Q: What chemical problem does this site pose? The target is a cupin domain-containing protein from Sciscionella, possibly one domain of it, and the binder is a nanobody.

Target: MAERQGSIITEIGSWPLDGLPGKEIRLLTVEYPAGVHTPPHRHPGWQLIYVLEGRVTSRMEGEPVQRYEAGQHWFEPREHLHLDAGNDTAERAKILVAYVTEPGQPILVPEV

Starting nanobody: QVQLVESGGGVVQTGDSLMLSCTVSGHVSKAYSVGWFRQTPRKQREFVAAINDELGITIYGNSVKGRFTVSRDNAKNMVYLRMNSLKPEDTAVYFCAVFRGLSFGSTGLDNVLYWGQGTQVTVSS

In silico complex, binder last:
């Protein structure tokens, strides 16, 4: 990997899901500086994503590249291979993410 | 065997900056995250910040965003936590940790593989 400024995640909060033992919801933001992409990875939990600023690209295994603008959203199922997530524009991009996971699970696991 | 040794703790005043260092001895895969947790006398362990080089991601807890910066120097086997605009609420024992994947929050502790011994940071009013 070359020297780079990568994506920046900020945790906003997490809460147990009342009535669903063993599940929690986590809220976070991801900022993608211009041209920054996350390498292939999986999410143990499912997530709902809303674009706050700019444009992001997303490619899930077996699907074409998708592009989402500010104000748009999408859903990602558990454990699906995320081949690419990032920002191919010259401007900063930012997303809001709601994760539903089991406590103690990582939010991202690199694909080897 | 991986060993983590923190340094740089101390007593500072509100508004000061401080940099903590963590020396990482032994082999740690780039697929693992290295980061910082903190613990107050109330026995809450709180995620602070972490870096994962394989993913190219830094992650911050809400209470420290914009004030703290995590970084890594792999040539020196060092992980740093630069803490700016310190507040009395930042008073805690700070622990370096190596953990699987990218996780955060109090429940992310189950993924920790190695802990450091901790270093005290005290922020005076």
């Amino acid at each position: 990997m070359a020297e780079r400024q990568g994506s920046i995640i900020t945790e906003i909060g997490s809460w147990p899901l009342d009535g669903l033992p063993g599940k929690e919801i986590r809220l976070l933001t991801v900022e993608y500086p211009a041209g920054v992409h996350t390498p292939p990875h999986r999410h143990p939990g499912w997530q709902l994503i809303y674009v706050l600023e700019g444009r992001v690209t997303s490619r899930m295994e077996g699907e074409p590249v998708q592009r989402y603008e500010a104000g748009q959203h999408w859903f990602e199922p558990r454990e699906h291979l995320h081949l690419d997530a990032g920002n191919d524009t010259a401007e900063r991009a930012k997303i809001l993410v709601a994760y539903v996971t089991e406590p103690g699970q990582p939010i991202l696991v690199p694909e080897v | 065997q991986v060993q983590l040794v923190e340094s740089g703790g101390g007593v500072v005043q509100t508004g000061d900056s401080l940099m903590l260092s963590c020396t990482v001895s032994g082999h740690v895969s780039k697929a693992y995250s290295v980061g910082w947790f903190r613990q107050t006398p109330r026995k809450q362990r709180e995620f602070v910040a972490a870096i994962n080089d394989e993913l190219g991601i830094t992650i911050y807890g809400n209470s420290v965003k914009g004030r703290f910066t995590v970084s890594r120097d792999n040539a020196k086997n060092m992980v740093y936590l630069r803490m700016n605009s310190l507040k009395p609420e930042d008073t805690a024992v700070y622990f370096c940790a190596v953990f699987r994947g990218l996780s955060f929050g109090s429940t992310g502790l189950d993924n920790v593989l190695y802990w450091g011994q901790g270093t005290q940071v005290t922020v005076s009013s």

A: The binder must satisfy the backbone of an exposed strand edge, cover a greasy, proline-rich stretch and accommodate charged side chains nearby. Initially, its CDR2 and adjoining framework pair with the target's strand from S7 to E11, while CDR3 lies along the target's P103 to L108. Numbering runs sequentially along each chain, without an antibody scheme. Every structure and effect on binding here is a computational prediction, with nothing measured.

Q: What's the binding outcome of the first trial, G56D in CDR2?

A: A predicted improvement, making it the current lead. Glycine offers only a backbone hydrogen bond to the target's S7. Aspartate keeps it, packs against the target's G6 and forms a salt bridge with the target's R4, plausibly anchoring the end of the paired strand.

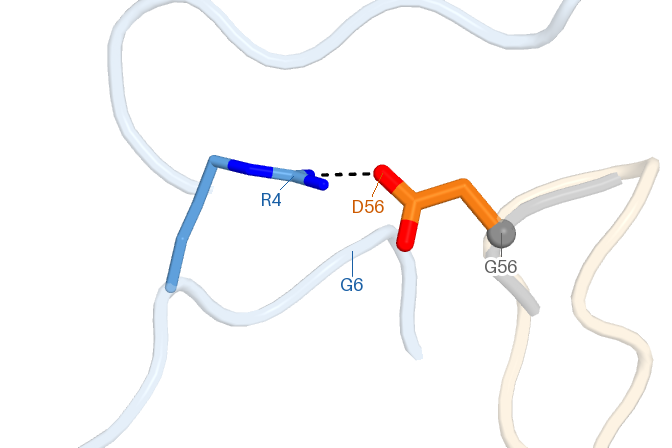
G56D beside the target's R4 and G6, with the old side chain gray, the new one orange and target residues blue. In every panel, a dashed line is a polar contact in that particular model; the text counts only contacts that most of the models share.

Q: What's the verdict on T58I, also in CDR2?

A: Unfavorable: weaker predicted binding, so T58 stays. Both residues make backbone hydrogen bonds to the target's S7 and I9. Isoleucine adds contact with the target's Q5, while the binder's T107 loses the target's R26. This strand position may prefer threonine's small, polar side chain.

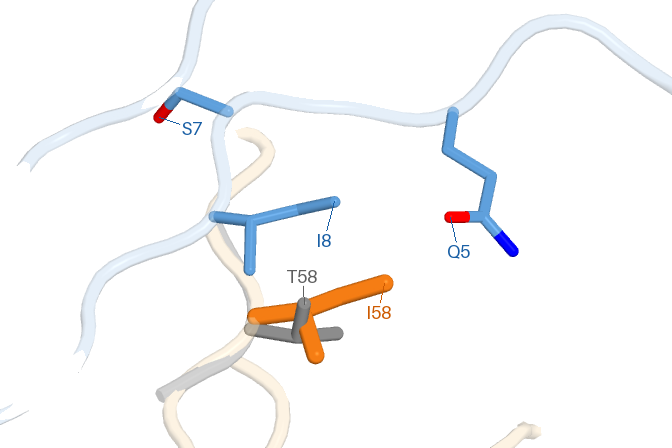
T58I with the target's Q5, S7 and I8.

Q: How would you describe the impact of R100L+N111W in CDR3?

A: Negative, the prediction says, and both are dropped. Position 100 only grazes the target's P106 either way. Tryptophan keeps asparagine's hydrogen bond to the backbone of the target's G104 and packs from there to P106. However, the binder's F104 loses the target's R26 and L28, suggesting a displaced loop.

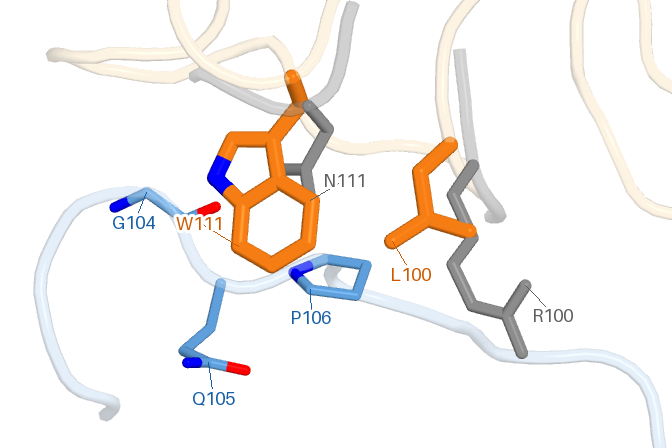
R100L+N111W with the target's G104, Q105 and P106.

Q: If we swap in D110S in CDR3, does the binder hold on any differently?

A: Not really; predicted binding is about the same, and the current lead stands. Aspartate rests against the target's G104, which serine hardly reaches, so that contact seems to matter little.

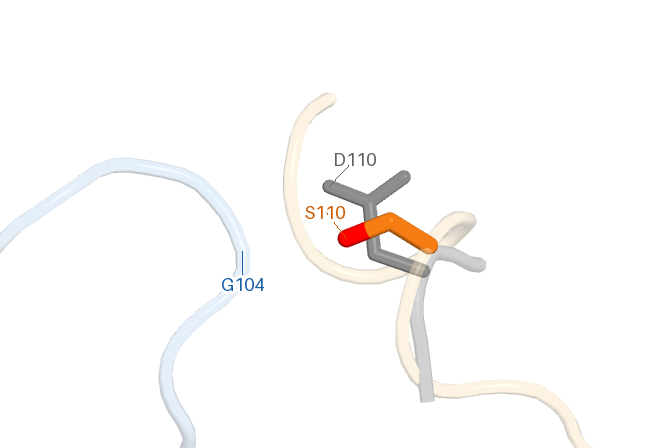
D110S with the target's G104.

Q: What's the outcome of I57V+D110E?

A: A computed improvement, and both join the current lead. In CDR2, valine keeps isoleucine's contact with the target's I9 and adds S7; its branched shape suits a strand. Glutamate gives up the target's G104 and finds no steady partner. Neither mutation can be credited alone.

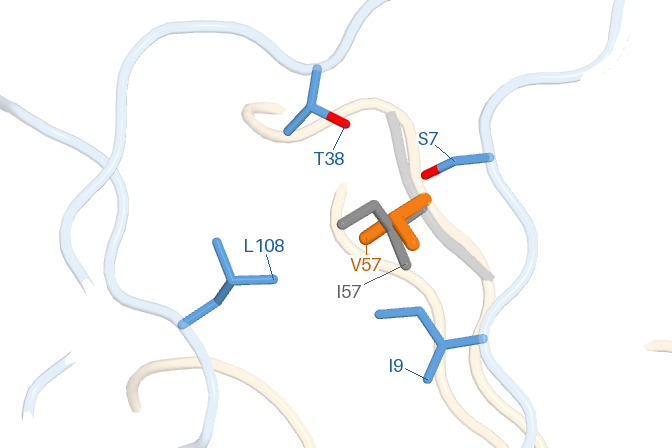
I57V with the target's S7, I9, T38 and L108.

Q: What's the verdict on G101Y in CDR3?

A: Unfavorable: binding is modelled as weaker, so glycine stays. It just brushes the target's P106 and L108, whereas tyrosine packs against the target's P106 and P110. But the binder's L102 loses its backbone hydrogen bond to the target's L108, perhaps the price of fitting a ring into this loop.

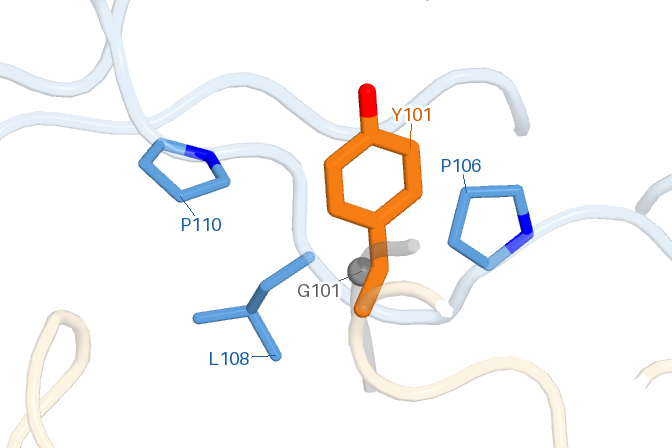
G101Y with the target's P106, L108 and P110.

Q: How would you describe the impact of L55N+F104W?

A: Strongly negative in the prediction; neither is kept. In CDR2, losing leucine trades hydrophobic contact with the target's L108 and P110 for contact with P39. In CDR3, tryptophan improves on phenylalanine's by now glancing contacts, hydrogen bonding to the target's E11 and packing against R26, L28 and I107. Yet backbone bonds to the target's S7 and E11 disappear, which may outweigh that.

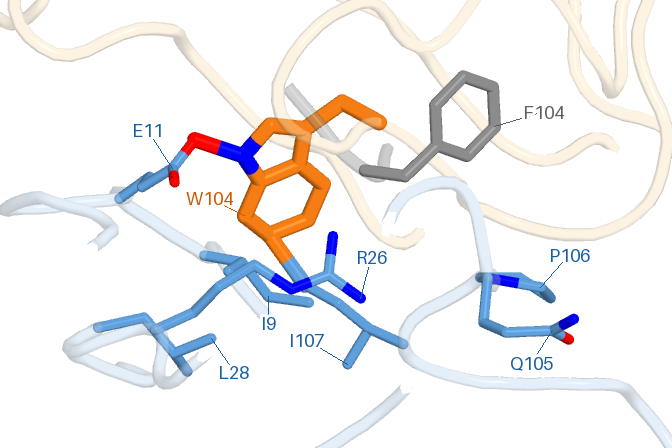
F104W with the target's I9, E11, R26, L28, Q105, P106 and I107.

Q: With T58I+I59M+T107M, does the binder hold on differently?

A: Yes, it is predicted to lose much of its hold, so the current lead stays. I58 again reaches the target's Q5, and M107 sits more firmly on the target's P103 and G104. At 59, isoleucine's packing against the target's I9 and E11 dwindles to a brush with I9. Flexible methionine may support the strand less well, though T58I is already unfavorable alone.

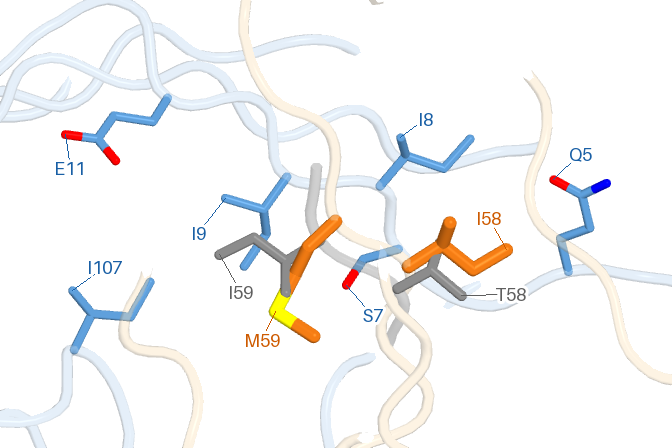
T58I and I59M with the target's Q5, S7, I8, I9, E11 and I107.

Q: What's the outcome of L102Y+G105R+T107H, all in CDR3?

A: A large predicted reduction, and all are discarded. Tyrosine moves onto the target's P106, V109 and P110, abandoning leucine's packing on I107 and L108 and its backbone bond to L108. Arginine, replacing a scarcely engaged glycine, forms salt bridges with the target's E11 and E24 but approaches the like-charged R26. Histidine makes no lasting contact. The salt bridges apparently cannot offset the rest.

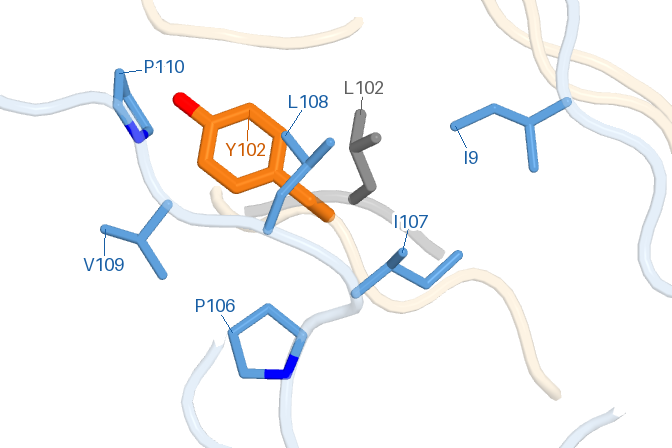
L102Y with the target's I9 and P106 through P110.

Q: What's the verdict on D56N+S103I?

A: Unfavorable: weaker expected binding, so neither is adopted. Asparagine retains the backbone bond to the target's S7 but lacks the charge to pair with R4, although that bridge is not evident in the current lead either. In CDR3, isoleucine exchanges serine's hydrogen bond to the target's E11 for packing on P106. Either change could be responsible.

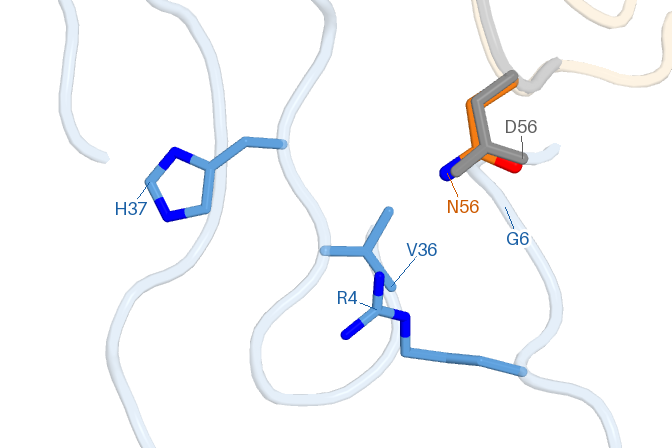
D56N with the target's R4, G6, V36 and H37.

Q: How would you describe the impact of V57A+E110D?

A: Negligible, most likely, so V57 and E110 remain. Alanine loosens contact with the target's S7 and I9, and aspartate only skims the target's G104. The binder's S103 gains a hydrogen bond to the target's R26 while its N62 loses a backbone bond to E11, so the changes may cancel.

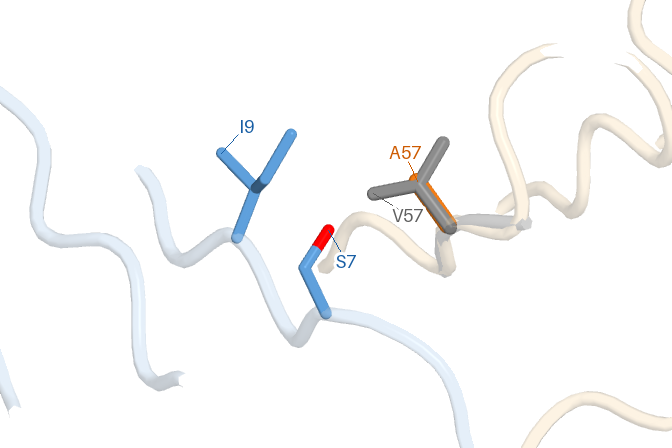
V57A with the target's S7 and I9.

Q: Does T58Q+G101Y+T107Q change the binder's hold?

A: Yes, predicted binding is far weaker, and the set is dropped. Q58 preserves the strand's backbone bonds, and Q107 settles against the target's P103. Y101 covers the target's P106, V109 and P110, but the binder's L102 again loses its backbone bond to the target's L108, a possible contributor.

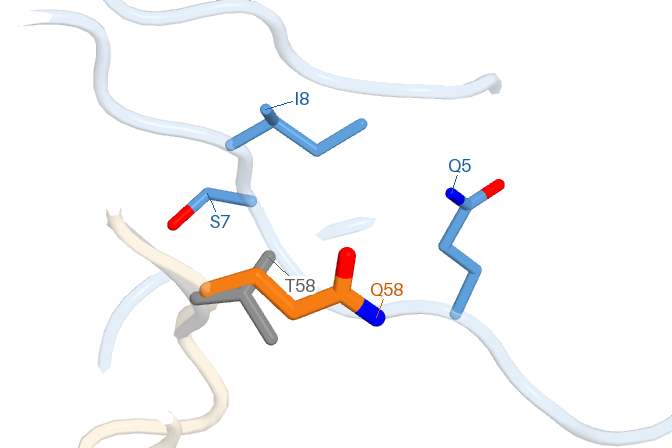
T58Q with the target's Q5, S7 and I8.

Q: What's the outcome of N52T in CDR2?

A: A large computed reduction, so N52 stays. Asparagine hardly meets the target's P110, and threonine has no steady contact. However, the binder's D56 switches its backbone bond from the target's S7 to G6, and the binder's V57 loses S7. N52 probably shapes the loop for strand pairing.

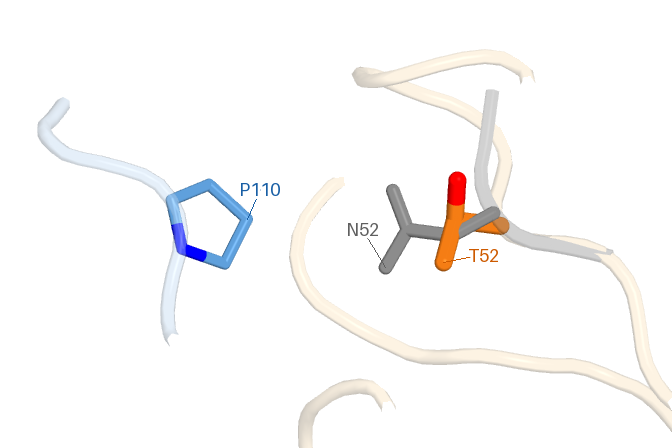
N52T with the target's P110.

Q: What's the verdict on A31T+F104S+T107S?

A: Favorable: stronger predicted binding, and all three enter the current lead. In CDR1, threonine packs against the target's P110 and V112, where alanine just grazes P110. In CDR3, two loosely engaged residues become hydrogen bonders: S104 to the target's E11, and S107 to the target's R26 and G104 backbone. Small hydroxyl groups appear to suit this polar patch, though individual contributions are unresolved.

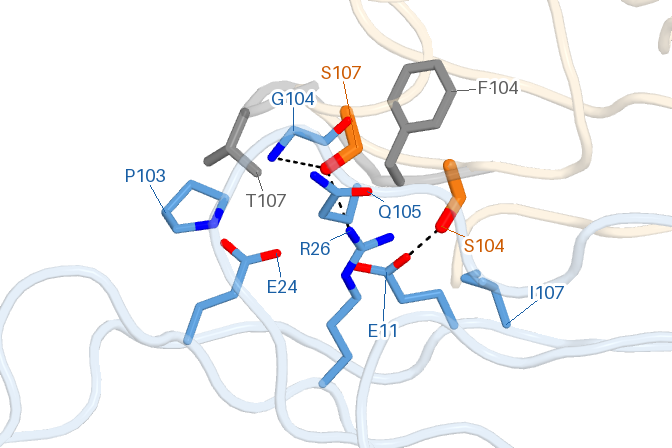
F104S and T107S with the target's E11, E24, R26, P103, G104, Q105 and I107.

Q: How would you describe the impact of G101Y on this current lead?

A: Positive, most likely, and it is carried forward. Where glycine skims the target's L108, tyrosine covers P106, V109 and P110. This time the binder's L102 loses no backbone bond, and its G105 gains one to the target's E11. Aromatic rings pack well on prolines, and the preceding three mutations may let the loop accommodate one.

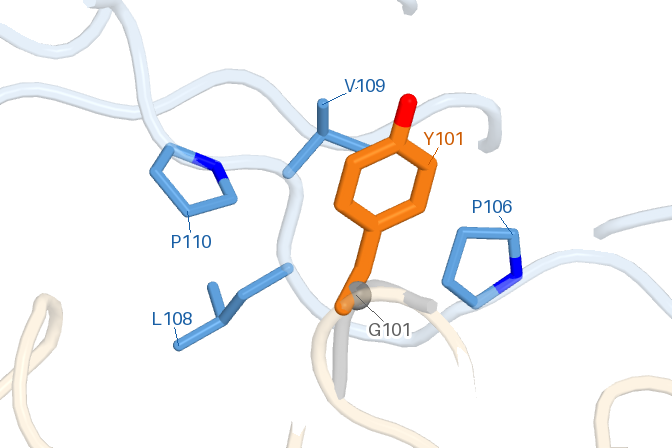
G101Y with the target's P106, L108, V109 and P110.

Q: If we swap in F99L in CDR3, does the hold change?

A: Yes, it is predicted to weaken, so F99 stays. Neither side chain steadily touches the target. Still, the binder's E54 and Y101 lose the target's P110, and its L102 loses the backbone bond to L108. Despite new contacts from the binder's S103, this suggests phenylalanine supports the loop from within.

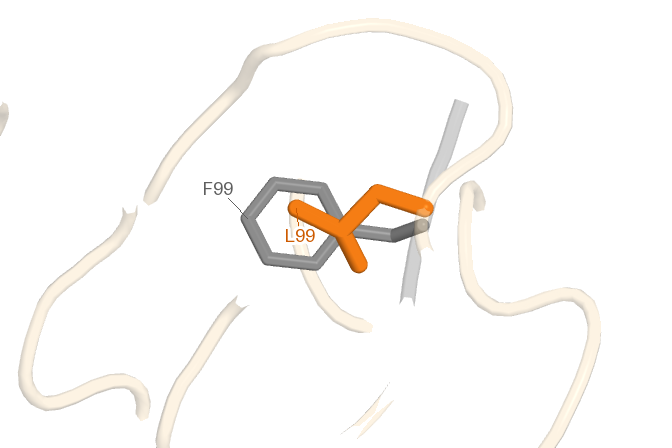
F99L, with no target residue close enough to be drawn.

Q: What's the outcome of T31V+S103G+S107N?

A: A large predicted reduction; none is retained. Valine slackens contact with the target's P110, and position 103 remains marginal. Asparagine loses serine's hydrogen bonds to the target's R26 and G104, a plausible cause, although glycine could also loosen the loop.

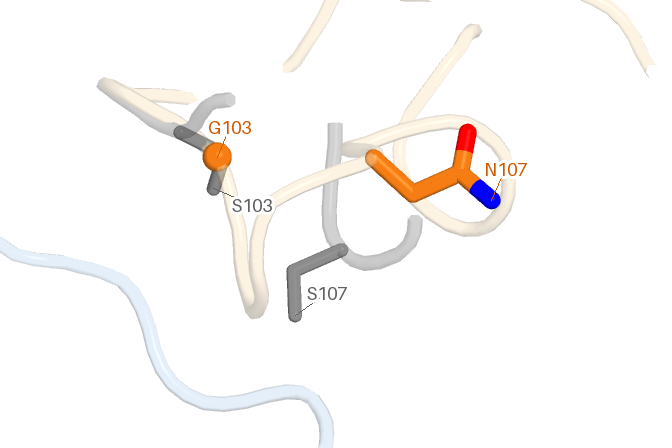
S107N and S103G, with the old binder laid onto the new pose and no target residue close enough to be drawn.

Q: What's the verdict on E54D+V57N+L102E?

A: Unfavorable: far weaker modelled binding, leaving the current lead unchanged. The shorter D54 retreats from the target's P110 and V112, and N57 loses the target's I9. E102 keeps a backbone bond to the target's I107 but loses both bond and packing at L108. Polar groups probably fit poorly against these greasy side chains.

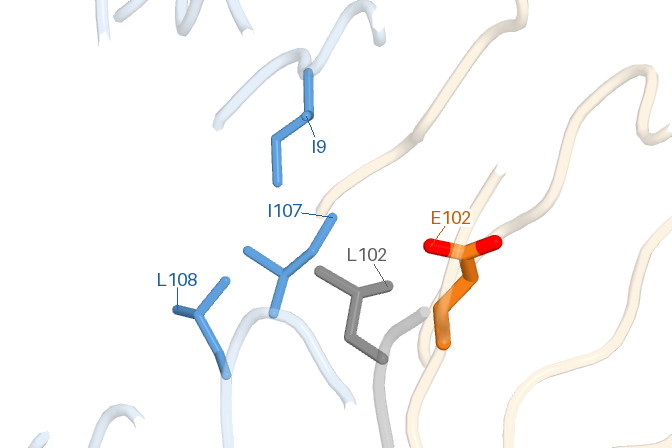
L102E with the target's I9, I107 and L108.

Q: Which design is best overall?

A: The one carrying A31T+G56D+I57V+G101Y+F104S+T107S+D110E. It is predicted to bind far better than the start, with a confidently modelled interface.

Final nanobody: QVQLVESGGGVVQTGDSLMLSCTVSGHVSKTYSVGWFRQTPRKQREFVAAINDELDVTIYGNSVKGRFTVSRDNAKNMVYLRMNSLKPEDTAVYFCAVFRYLSSGSSGLENVLYWGQGTQVTVSS

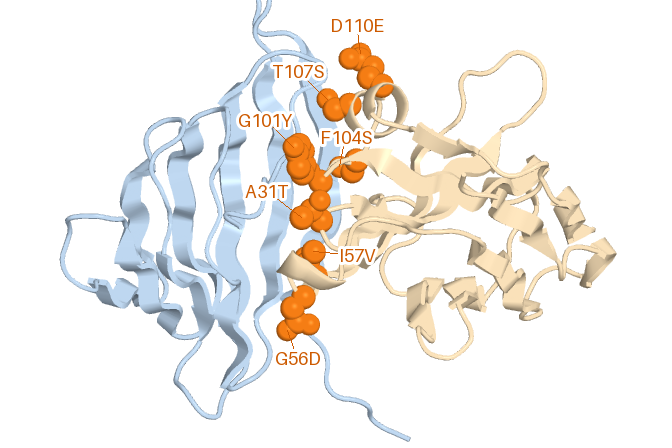
The final complex, with the target pale blue, the binder pale orange and side chains that differ from the start as orange spheres.

Q: What does this target want from a binder?

A: The predictions favor backbone pairing along two stretches: binder positions 56, 58, 60 and 62 with the target's S7, I9 and E11, and binder L102 with the target's I107 and L108. Along the first, they favor aspartate at 56 near the target's R4, threonine at 58, and branched hydrophobic residues at 57 and 59, though alanine at 57 appears tolerated.

The target's P106 to V112 is best covered by the binder's T31, E54, L55 and L102, plus tyrosine at 101 when the loop accepts it. The polar patch around the target's E11, R26 and G104 appears to suit serines at binder positions 104 and 107, while binder position 110 is permissive. Several of these preferences rest on combined mutations.

The predictions argue against polar replacements on the greasy surfaces, bulk that disrupts backbone pairing, and disturbing the binder's N52 or F99, which seem to hold the loops in shape while scarcely touching the target.